Biochemist: The target is a DUF4440 domain-containing protein from Actinomycetota.

Target sequence: MTTAAQNQEIAAIEAVIADAQTLQLDVDGYTGLLDEDVSVINFFGRRVRGRDNLRTIMREAMASPLADVRTTHEVVDVRLVRPDVALVAVVKHVFDEREGADPLHADRGMMTFVLLKEQGRWLISSAQTTPIKAS

Starting antibody Fv: VH: QVQLVQSGAEVKKPGASVKVSCKASGYTFDDSFINWVRQATGQGLEWMGWIWPEYDFTGYAQKFQGRVTMTRNTSISTAYMELSSLRSEDTAVYYCARMDFLGLGHYFDYWGQGTTVTVSS VL: QSVLTQPPSVSAAPGQKVTISCSGSSSLLEVLPMSWYQQLPGTAPKLLIYDDDKRPSGIPDRFSGSKSGTSATLGITGLQTGDEADYYCGTLIFIDQFYVVFGGGTKLTVL

The two are predicted to dock like this:
Amino acid sequence: MTTAAQNQEIAAIEAVIADAQTLQLDVDGYTGLLDEDVSVINFFGRRVRGRDNLRTIMREAMASPLADVRTTHEVVDVRLVRPDVALVAVVKHVFDEREGADPLHADRGMMTFVLLKEQGRWLISSAQTTPIKAS
Amino acid sequence: QVQLVQSGAEVKKPGASVKVSCKASGYTFDDSFINWVRQATGQGLEWMGWIWPEYDFTGYAQKFQGRVTMTRNTSISTAYMELSSLRSEDTAVYYCARMDFLGLGHYFDYWGQGTTVTVSS
Amino acid sequence: QSVLTQPPSVSAAPGQKVTISCSGSSSLLEVLPMSWYQQLPGTAPKLLIYDDDKRPSGIPDRFSGSKSGTSATLGITGLQTGDEADYYCGTLIFIDQFYVVFGGGTKLTVL
Repeated sequence: MTTAAQNQEIAAIEAVIADAQTLQLDVDGYTGLLDEDVSVINFFGRRVRGRDNLRTIMREAMASPLADVRTTHEVVDVRLVRPDVALVAVVKHVFDEREGADPLHADRGMMTFVLLKEQGRWLISSAQTTPIKAS
Repeated sequence: QVQLVQSGAEVKKPGASVKVSCKASGYTFDDSFINWVRQATGQGLEWMGWIWPEYDFTGYAQKFQGRVTMTRNTSISTAYMELSSLRSEDTAVYYCARMDFLGLGHYFDYWGQGTTVTVSS
Repeated sequence: QSVLTQPPSVSAAPGQKVTISCSGSSSLLEVLPMSWYQQLPGTAPKLLIYDDDKRPSGIPDRFSGSKSGTSATLGITGLQTGDEADYYCGTLIFIDQFYVVFGGGTKLTVL
């Protein structure tokens, strides 16, 4: 794979991660970034397996009276470990724009994404978050 | 033997703040979540939020965001809930409850005895 | 109206059986486990049933839970006057955060 081809793949992978941030409140948009058999482990260590199961849980969560807290993703590293497999390291930041809130809080977690290229498309196949203690 | 012991009853005026404590024993405090639930006289249970003591992470019900602060002191295995700008409708019994979420518990297995907070003018 | 709906009251005589329903959306009930709490008069709630049908240690087997379709059910057999209490169903919804949902509660009167 040439350097120019690698840069195009990296840009496509970064776009999926950016879309995951942008679509985090759009259930159908977000789950459209995932393969059918995705594994998601949140920063509580709780696992949801399968795109359809995750979609169901997200729909119920969007109906909740839970306080909205915006999160952002800072891509730290993108590694093409195979032509069709990527590992992405992301820092997840918590940000609350509501009255009296600090405009930017400390890091909440370090994420690892595993993406697979399937039929010309990069899809999230695994996502795991490790919580970060404030030091 | 798991036990949650809460601070005593409080009487407050409108506009004041109240801080309720919940001292835990019989388990590793940092590894379980503490939730706060209140109940007005003759009413049902109302969930307020949670704290994860190990990471000092919190999540609040939207109704209380901006008025509630949940904290802890891990060295004495104690969680706190502070509610500010009190109104008469905040008169309730306030409970802390443990959730062993990391052990896959999706429920409150142990509850404190409750703390009555009365807000009157 | 609560996401989980319970009848406000039920009653039965000592020794009888009673059921208490907790209704919600089928998608919620299919994916998320249900718990039940007993609140005796003047006391804190106590866990009675978790994971739809499991009893914690110390809860007698005359208390049972089940879940199907749009409804979860608490069953109590061999009713005793000491079972007179408020009963709440509850569940937990999580993604990156979690929140707790309780039913409105059911007052059980034992005649």

Structural biologist: All structures and binding effects here are computed predictions, not measurements.

Biochemist: Numbering each chain sequentially, what does the first step, VL Y99E, do?

Structural biologist: Computed binding holds level, so the start remains the incumbent. VL Glu99 still rests on target Pro65 and Leu66. It gives up Ser64 and a hydrogen bond to the Glu60 backbone, but a salt bridge to Arg98 may compensate.

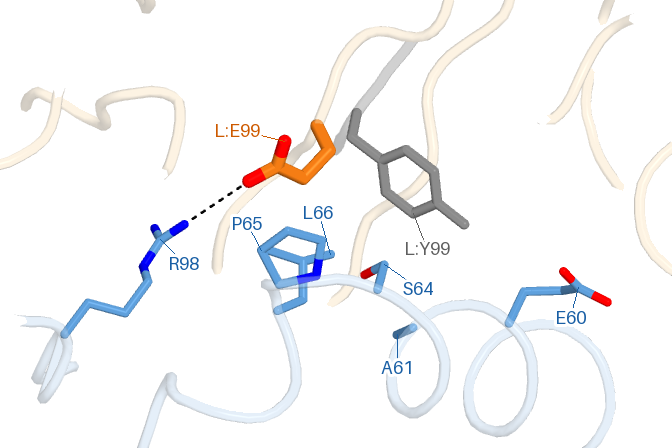
VL Y99E, with the old side chain gray, the new one orange, and target residues including Glu60, Pro65, Leu66 and Arg98 blue. Each close-up shows one of several predicted models, with close polar atoms joined by dashes; the description keeps to bonds found in a majority of the models.

Biochemist: What about VL I95L?

Structural biologist: A predicted gain, and it becomes the incumbent. The backbone hydrogen bond to target Asn42 stays, while packing shifts from Ile57 and Met58 to Met58 and Ala61. Leucine branches farther from the backbone, which may suit this nonpolar helix face.

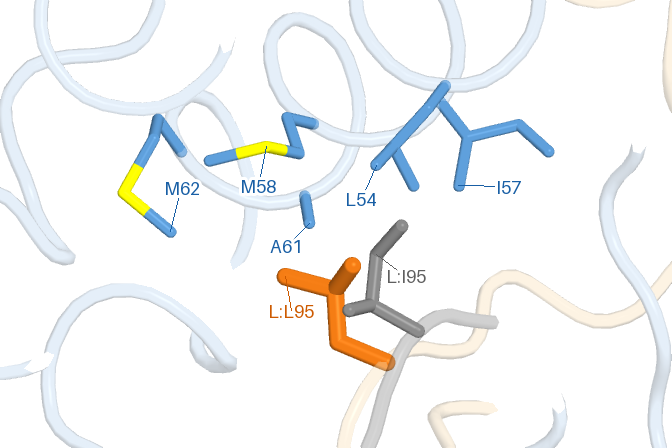
VL I95L beside target Ile57, Met58 and Ala61.

Biochemist: And VL Y99M?

Structural biologist: The prediction hardly moves, so tyrosine stays. Methionine covers the same target Pro65 and Leu66, suggesting that this contact needs no aromatic ring.

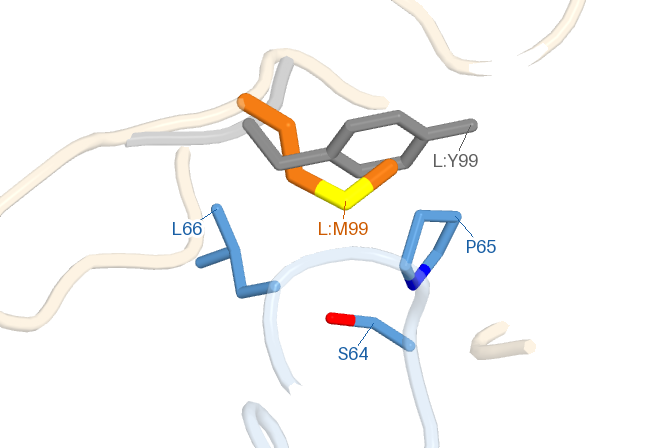
VL Y99M near target Ser64, Pro65 and Leu66.

Biochemist: How does VL V31N fare?

Structural biologist: It is about as likely to bind, by the model, and is not kept. Valine lies against target Thr56 and Ile57, whereas asparagine only grazes them, so that packing seems to contribute little.

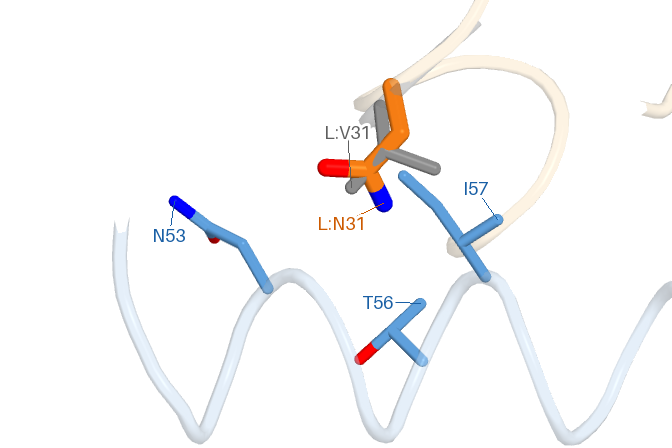
VL V31N with target Asn53, Thr56 and Ile57.

Biochemist: What happens with VL L95E?

Structural biologist: Computed binding goes down, and leucine stays. Glutamate keeps the backbone bond to target Asn42 and touches Ala61, but loses Met58. A charge is probably costly against this nonpolar patch.

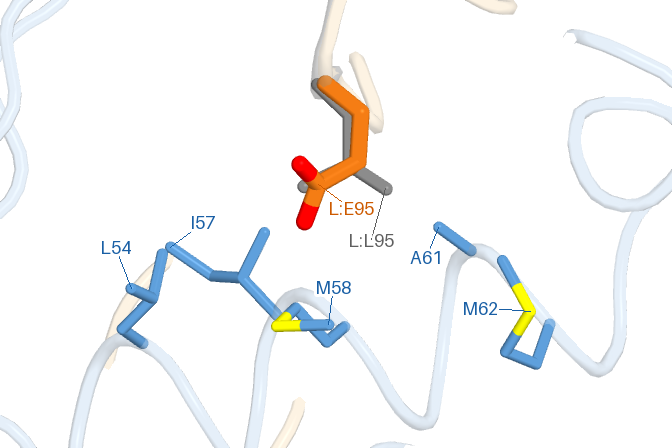
VL L95E beside target Met58 and Ala61.

Biochemist: And the combination VH L104G + VL Q97W + VL Y99E?

Structural biologist: Computed binding goes up, and all three enter the incumbent. VL Trp97 keeps glutamine's contacts with target Val69 and Val94, reaches target Asp96 and hydrogen-bonds to Asp107. VH Gly104 loses a backbone hydrogen bond to target Arg46, and VL Glu99 stays on Pro65 and Leu66. The broad indole is a plausible contributor, but this step cannot separate the mutations.

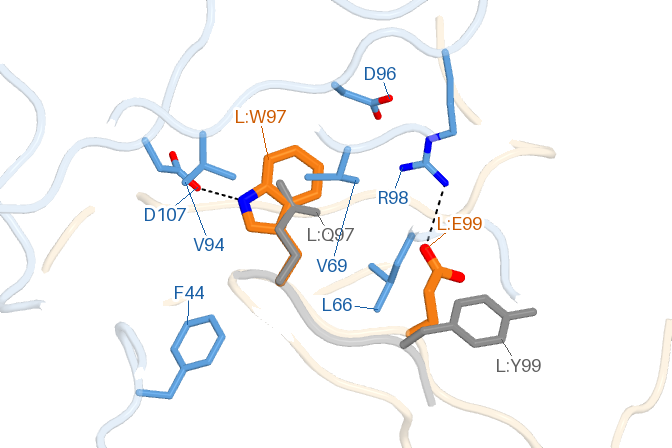
VL Q97W + VL Y99E among target Leu66, Val69, Val94, Asp96 and Asp107.

Biochemist: What does VL L95D give?

Structural biologist: A predicted loss, so the incumbent stands. Aspartate retains the backbone bond to target Asn42 but loses both Met58 and Ala61. As with glutamate, a carboxylate seems a poor substitute for hydrophobic packing.

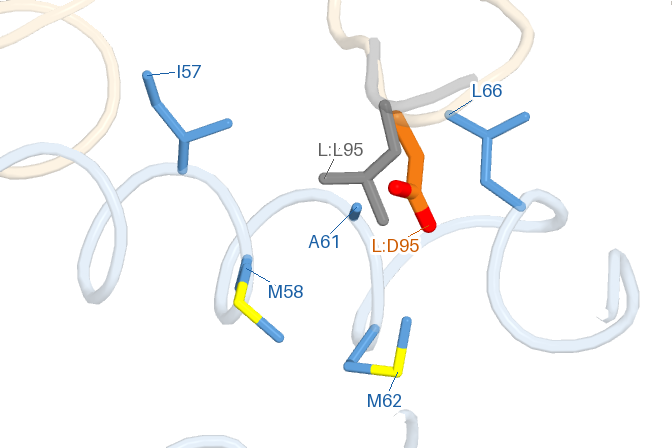
VL L95D near target Ile57, Met58 and Ala61.

Biochemist: How about VL W97M?

Structural biologist: That is less likely to bind, by the model, and tryptophan is retained. Methionine reaches target Val69 and Val94 but loses target Asp96 and the bond to Asp107. Covering the valines alone apparently falls short.

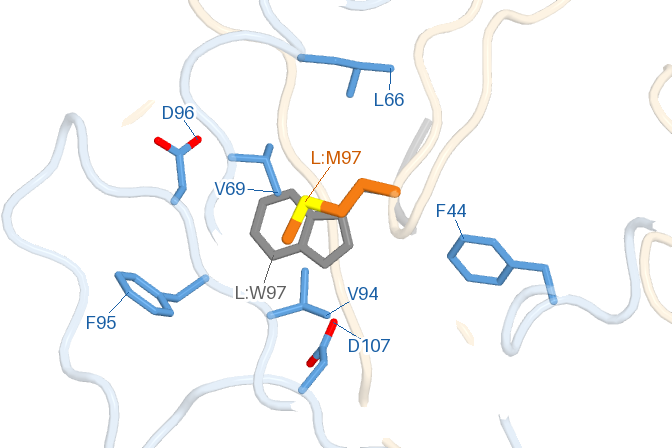
VL W97M with target Val69, Val94, Asp96 and Asp107.

Biochemist: And VL E99L?

Structural biologist: Computed binding falls, so glutamate stays. Both side chains lie on target Pro65 and Leu66, and the contacts don't explain the drop. Nor is charge a clear answer, since tyrosine earlier tied with both glutamate and methionine.

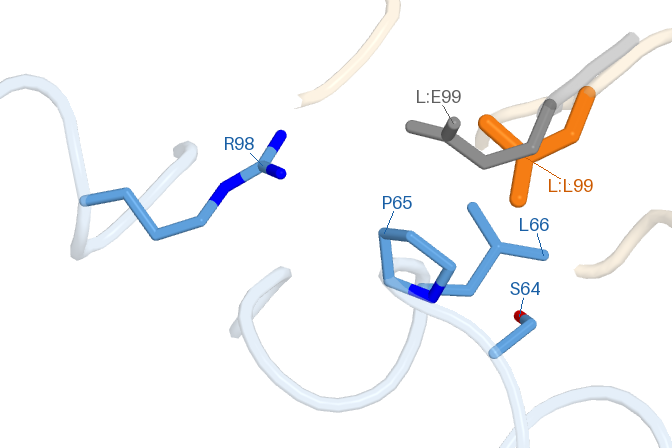
VL E99L near target Pro65, Leu66 and Arg98.

Biochemist: What comes of VH F33I?

Structural biologist: A large predicted gain, making this the incumbent. Isoleucine meets target Phe44, as phenylalanine did. Elsewhere, VH Gln65 gains a hydrogen bond to target Glu99 and VL Phe94 picks up target Ile57, while VH Phe101 leaves target Arg46. The smaller side chain may let the interface settle better around Phe44, though the contacts don't clearly account for so large an effect.

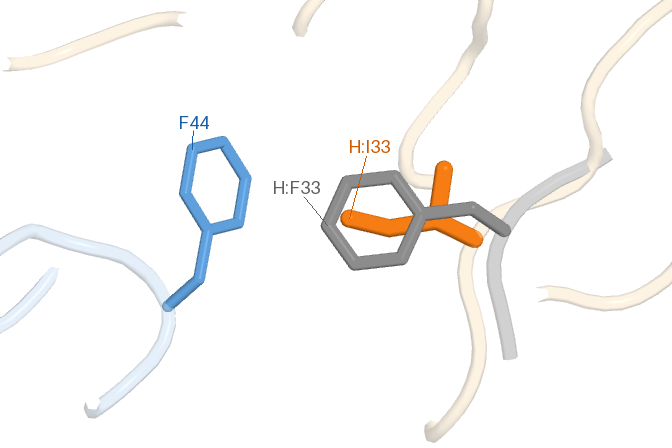
VH F33I beside target Phe44.

Biochemist: What about VH F101D?

Structural biologist: Predicted binding is essentially unchanged, and so is the incumbent. Phenylalanine touches target Phe44, while aspartate has no stable partner. Either that ring is dispensable or new contacts compensate, such as a backbone hydrogen bond between VH Tyr60 and target Arg98.

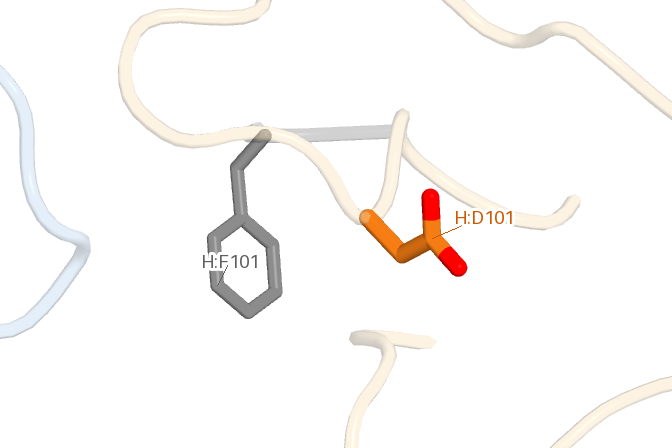
VH F101D, with the old binder overlaid on the new pose and no target residue close enough to draw.

Biochemist: And VL L32S + VL W97V + VL E99F?

Structural biologist: Computed binding drops sharply, and none is kept. In the incumbent, VL Trp97 spans target Phe43, Phe44, Val69, Val94 and Asp107, a surface that valine only skims. VL residue 32 makes marginal contact either way, and VL Phe99 keeps target Pro65 and Leu66. Losing the indole is a likely cause, but the other mutations may share the blame.

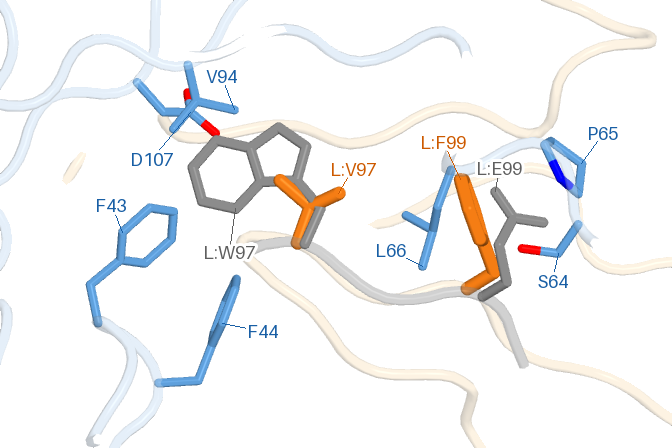
VL W97V + VL E99F among target Phe43, Phe44, Pro65, Leu66, Val94 and Asp107.

Biochemist: How does VL V31Q do?

Structural biologist: The model finds no real difference, so valine remains. Glutamine keeps target Thr56 and Ile57 and adds a hydrogen bond to Asn53. That bond may merely replace one to water.

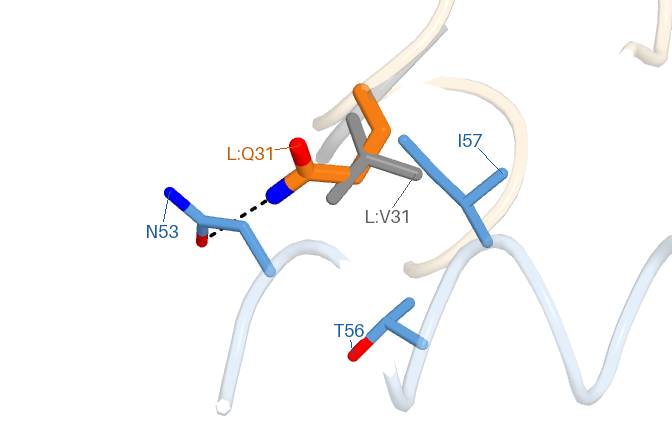
VL V31Q beside target Asn53, Thr56 and Ile57.

Biochemist: What does VL W97L do?

Structural biologist: It brings a large predicted loss, and tryptophan stays. Leucine holds target Val69 and Val94 but gives up Phe43, Phe44 and Asp107. This single mutation suggests that the site favors the indole's breadth over hydrophobicity alone.

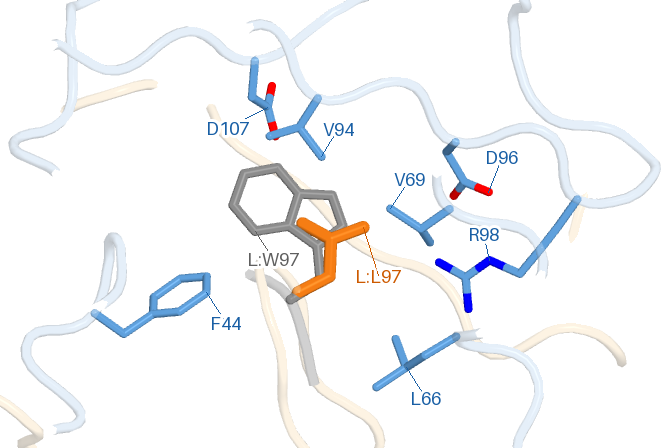
VL W97L with target Phe44, Val69, Val94 and Asp107.

Biochemist: And VH Y55F + VH F101Y + VL S27T?

Structural biologist: Computed binding stays about level, leaving the incumbent in place. VH Phe55 still lies along target Pro131, Ile132 and Lys133, VH Tyr101 still meets Phe44, and VL Thr27 preserves the hydrogen bond to Glu60. These conservative swaps seem tolerated together, though opposing effects could cancel.

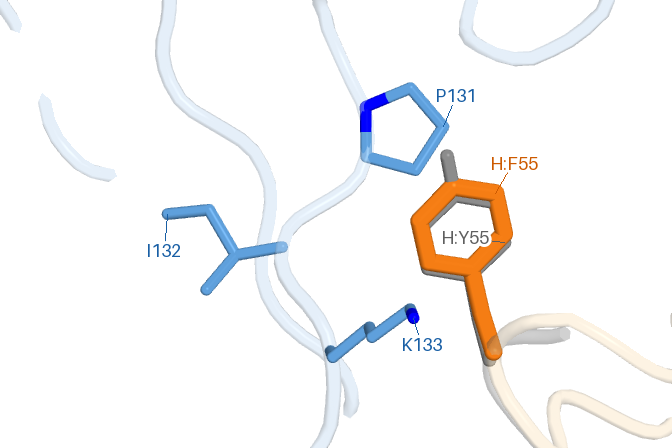
VH Y55F beside target Pro131, Ile132 and Lys133.

Biochemist: Which design ranks highest overall?

Structural biologist: The one carrying VH F33I + VH L104G + VL I95L + VL Q97W + VL Y99E. By the model, it is far more likely to bind than the start, and its interface is predicted with confidence.

Its sequence: VH: QVQLVQSGAEVKKPGASVKVSCKASGYTFDDSIINWVRQATGQGLEWMGWIWPEYDFTGYAQKFQGRVTMTRNTSISTAYMELSSLRSEDTAVYYCARMDFLGGGHYFDYWGQGTTVTVSS VL: QSVLTQPPSVSAAPGQKVTISCSGSSSLLEVLPMSWYQQLPGTAPKLLIYDDDKRPSGIPDRFSGSKSGTSATLGITGLQTGDEADYYCGTLIFLDWFEVVFGGGTKLTVL

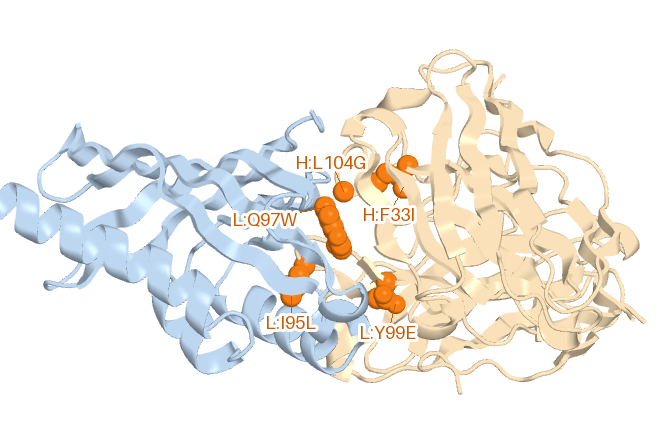
The final complex, with the target pale blue, the binder pale orange and side chains that differ from the start as orange spheres.

Biochemist: So what does this target want from a binder?

Structural biologist: The predictions favor hydrophobic side chains of particular shapes: VH Ile33 against target Phe44, VL Leu95 against target Met58 and Ala61, and VL Trp97 reaching from target Val69 and Val94 to Phe43, Phe44 and Asp107.

Around them, VH Trp50, Trp52 and Phe57 and VL Phe98 cover the target's Phe43, Phe44 and Pro131 patch, and VL Asp96 pairs with target Lys92, although no step tests those positions. VL 31 and VH 101 tolerate polar replacements, and an extra hydrogen bond need not raise computed binding.

The predictions argue against acidic residues at VL 95, smaller aliphatic side chains in place of VL Trp97, leucine at VL 99 and the bulkier phenylalanine at VH 33.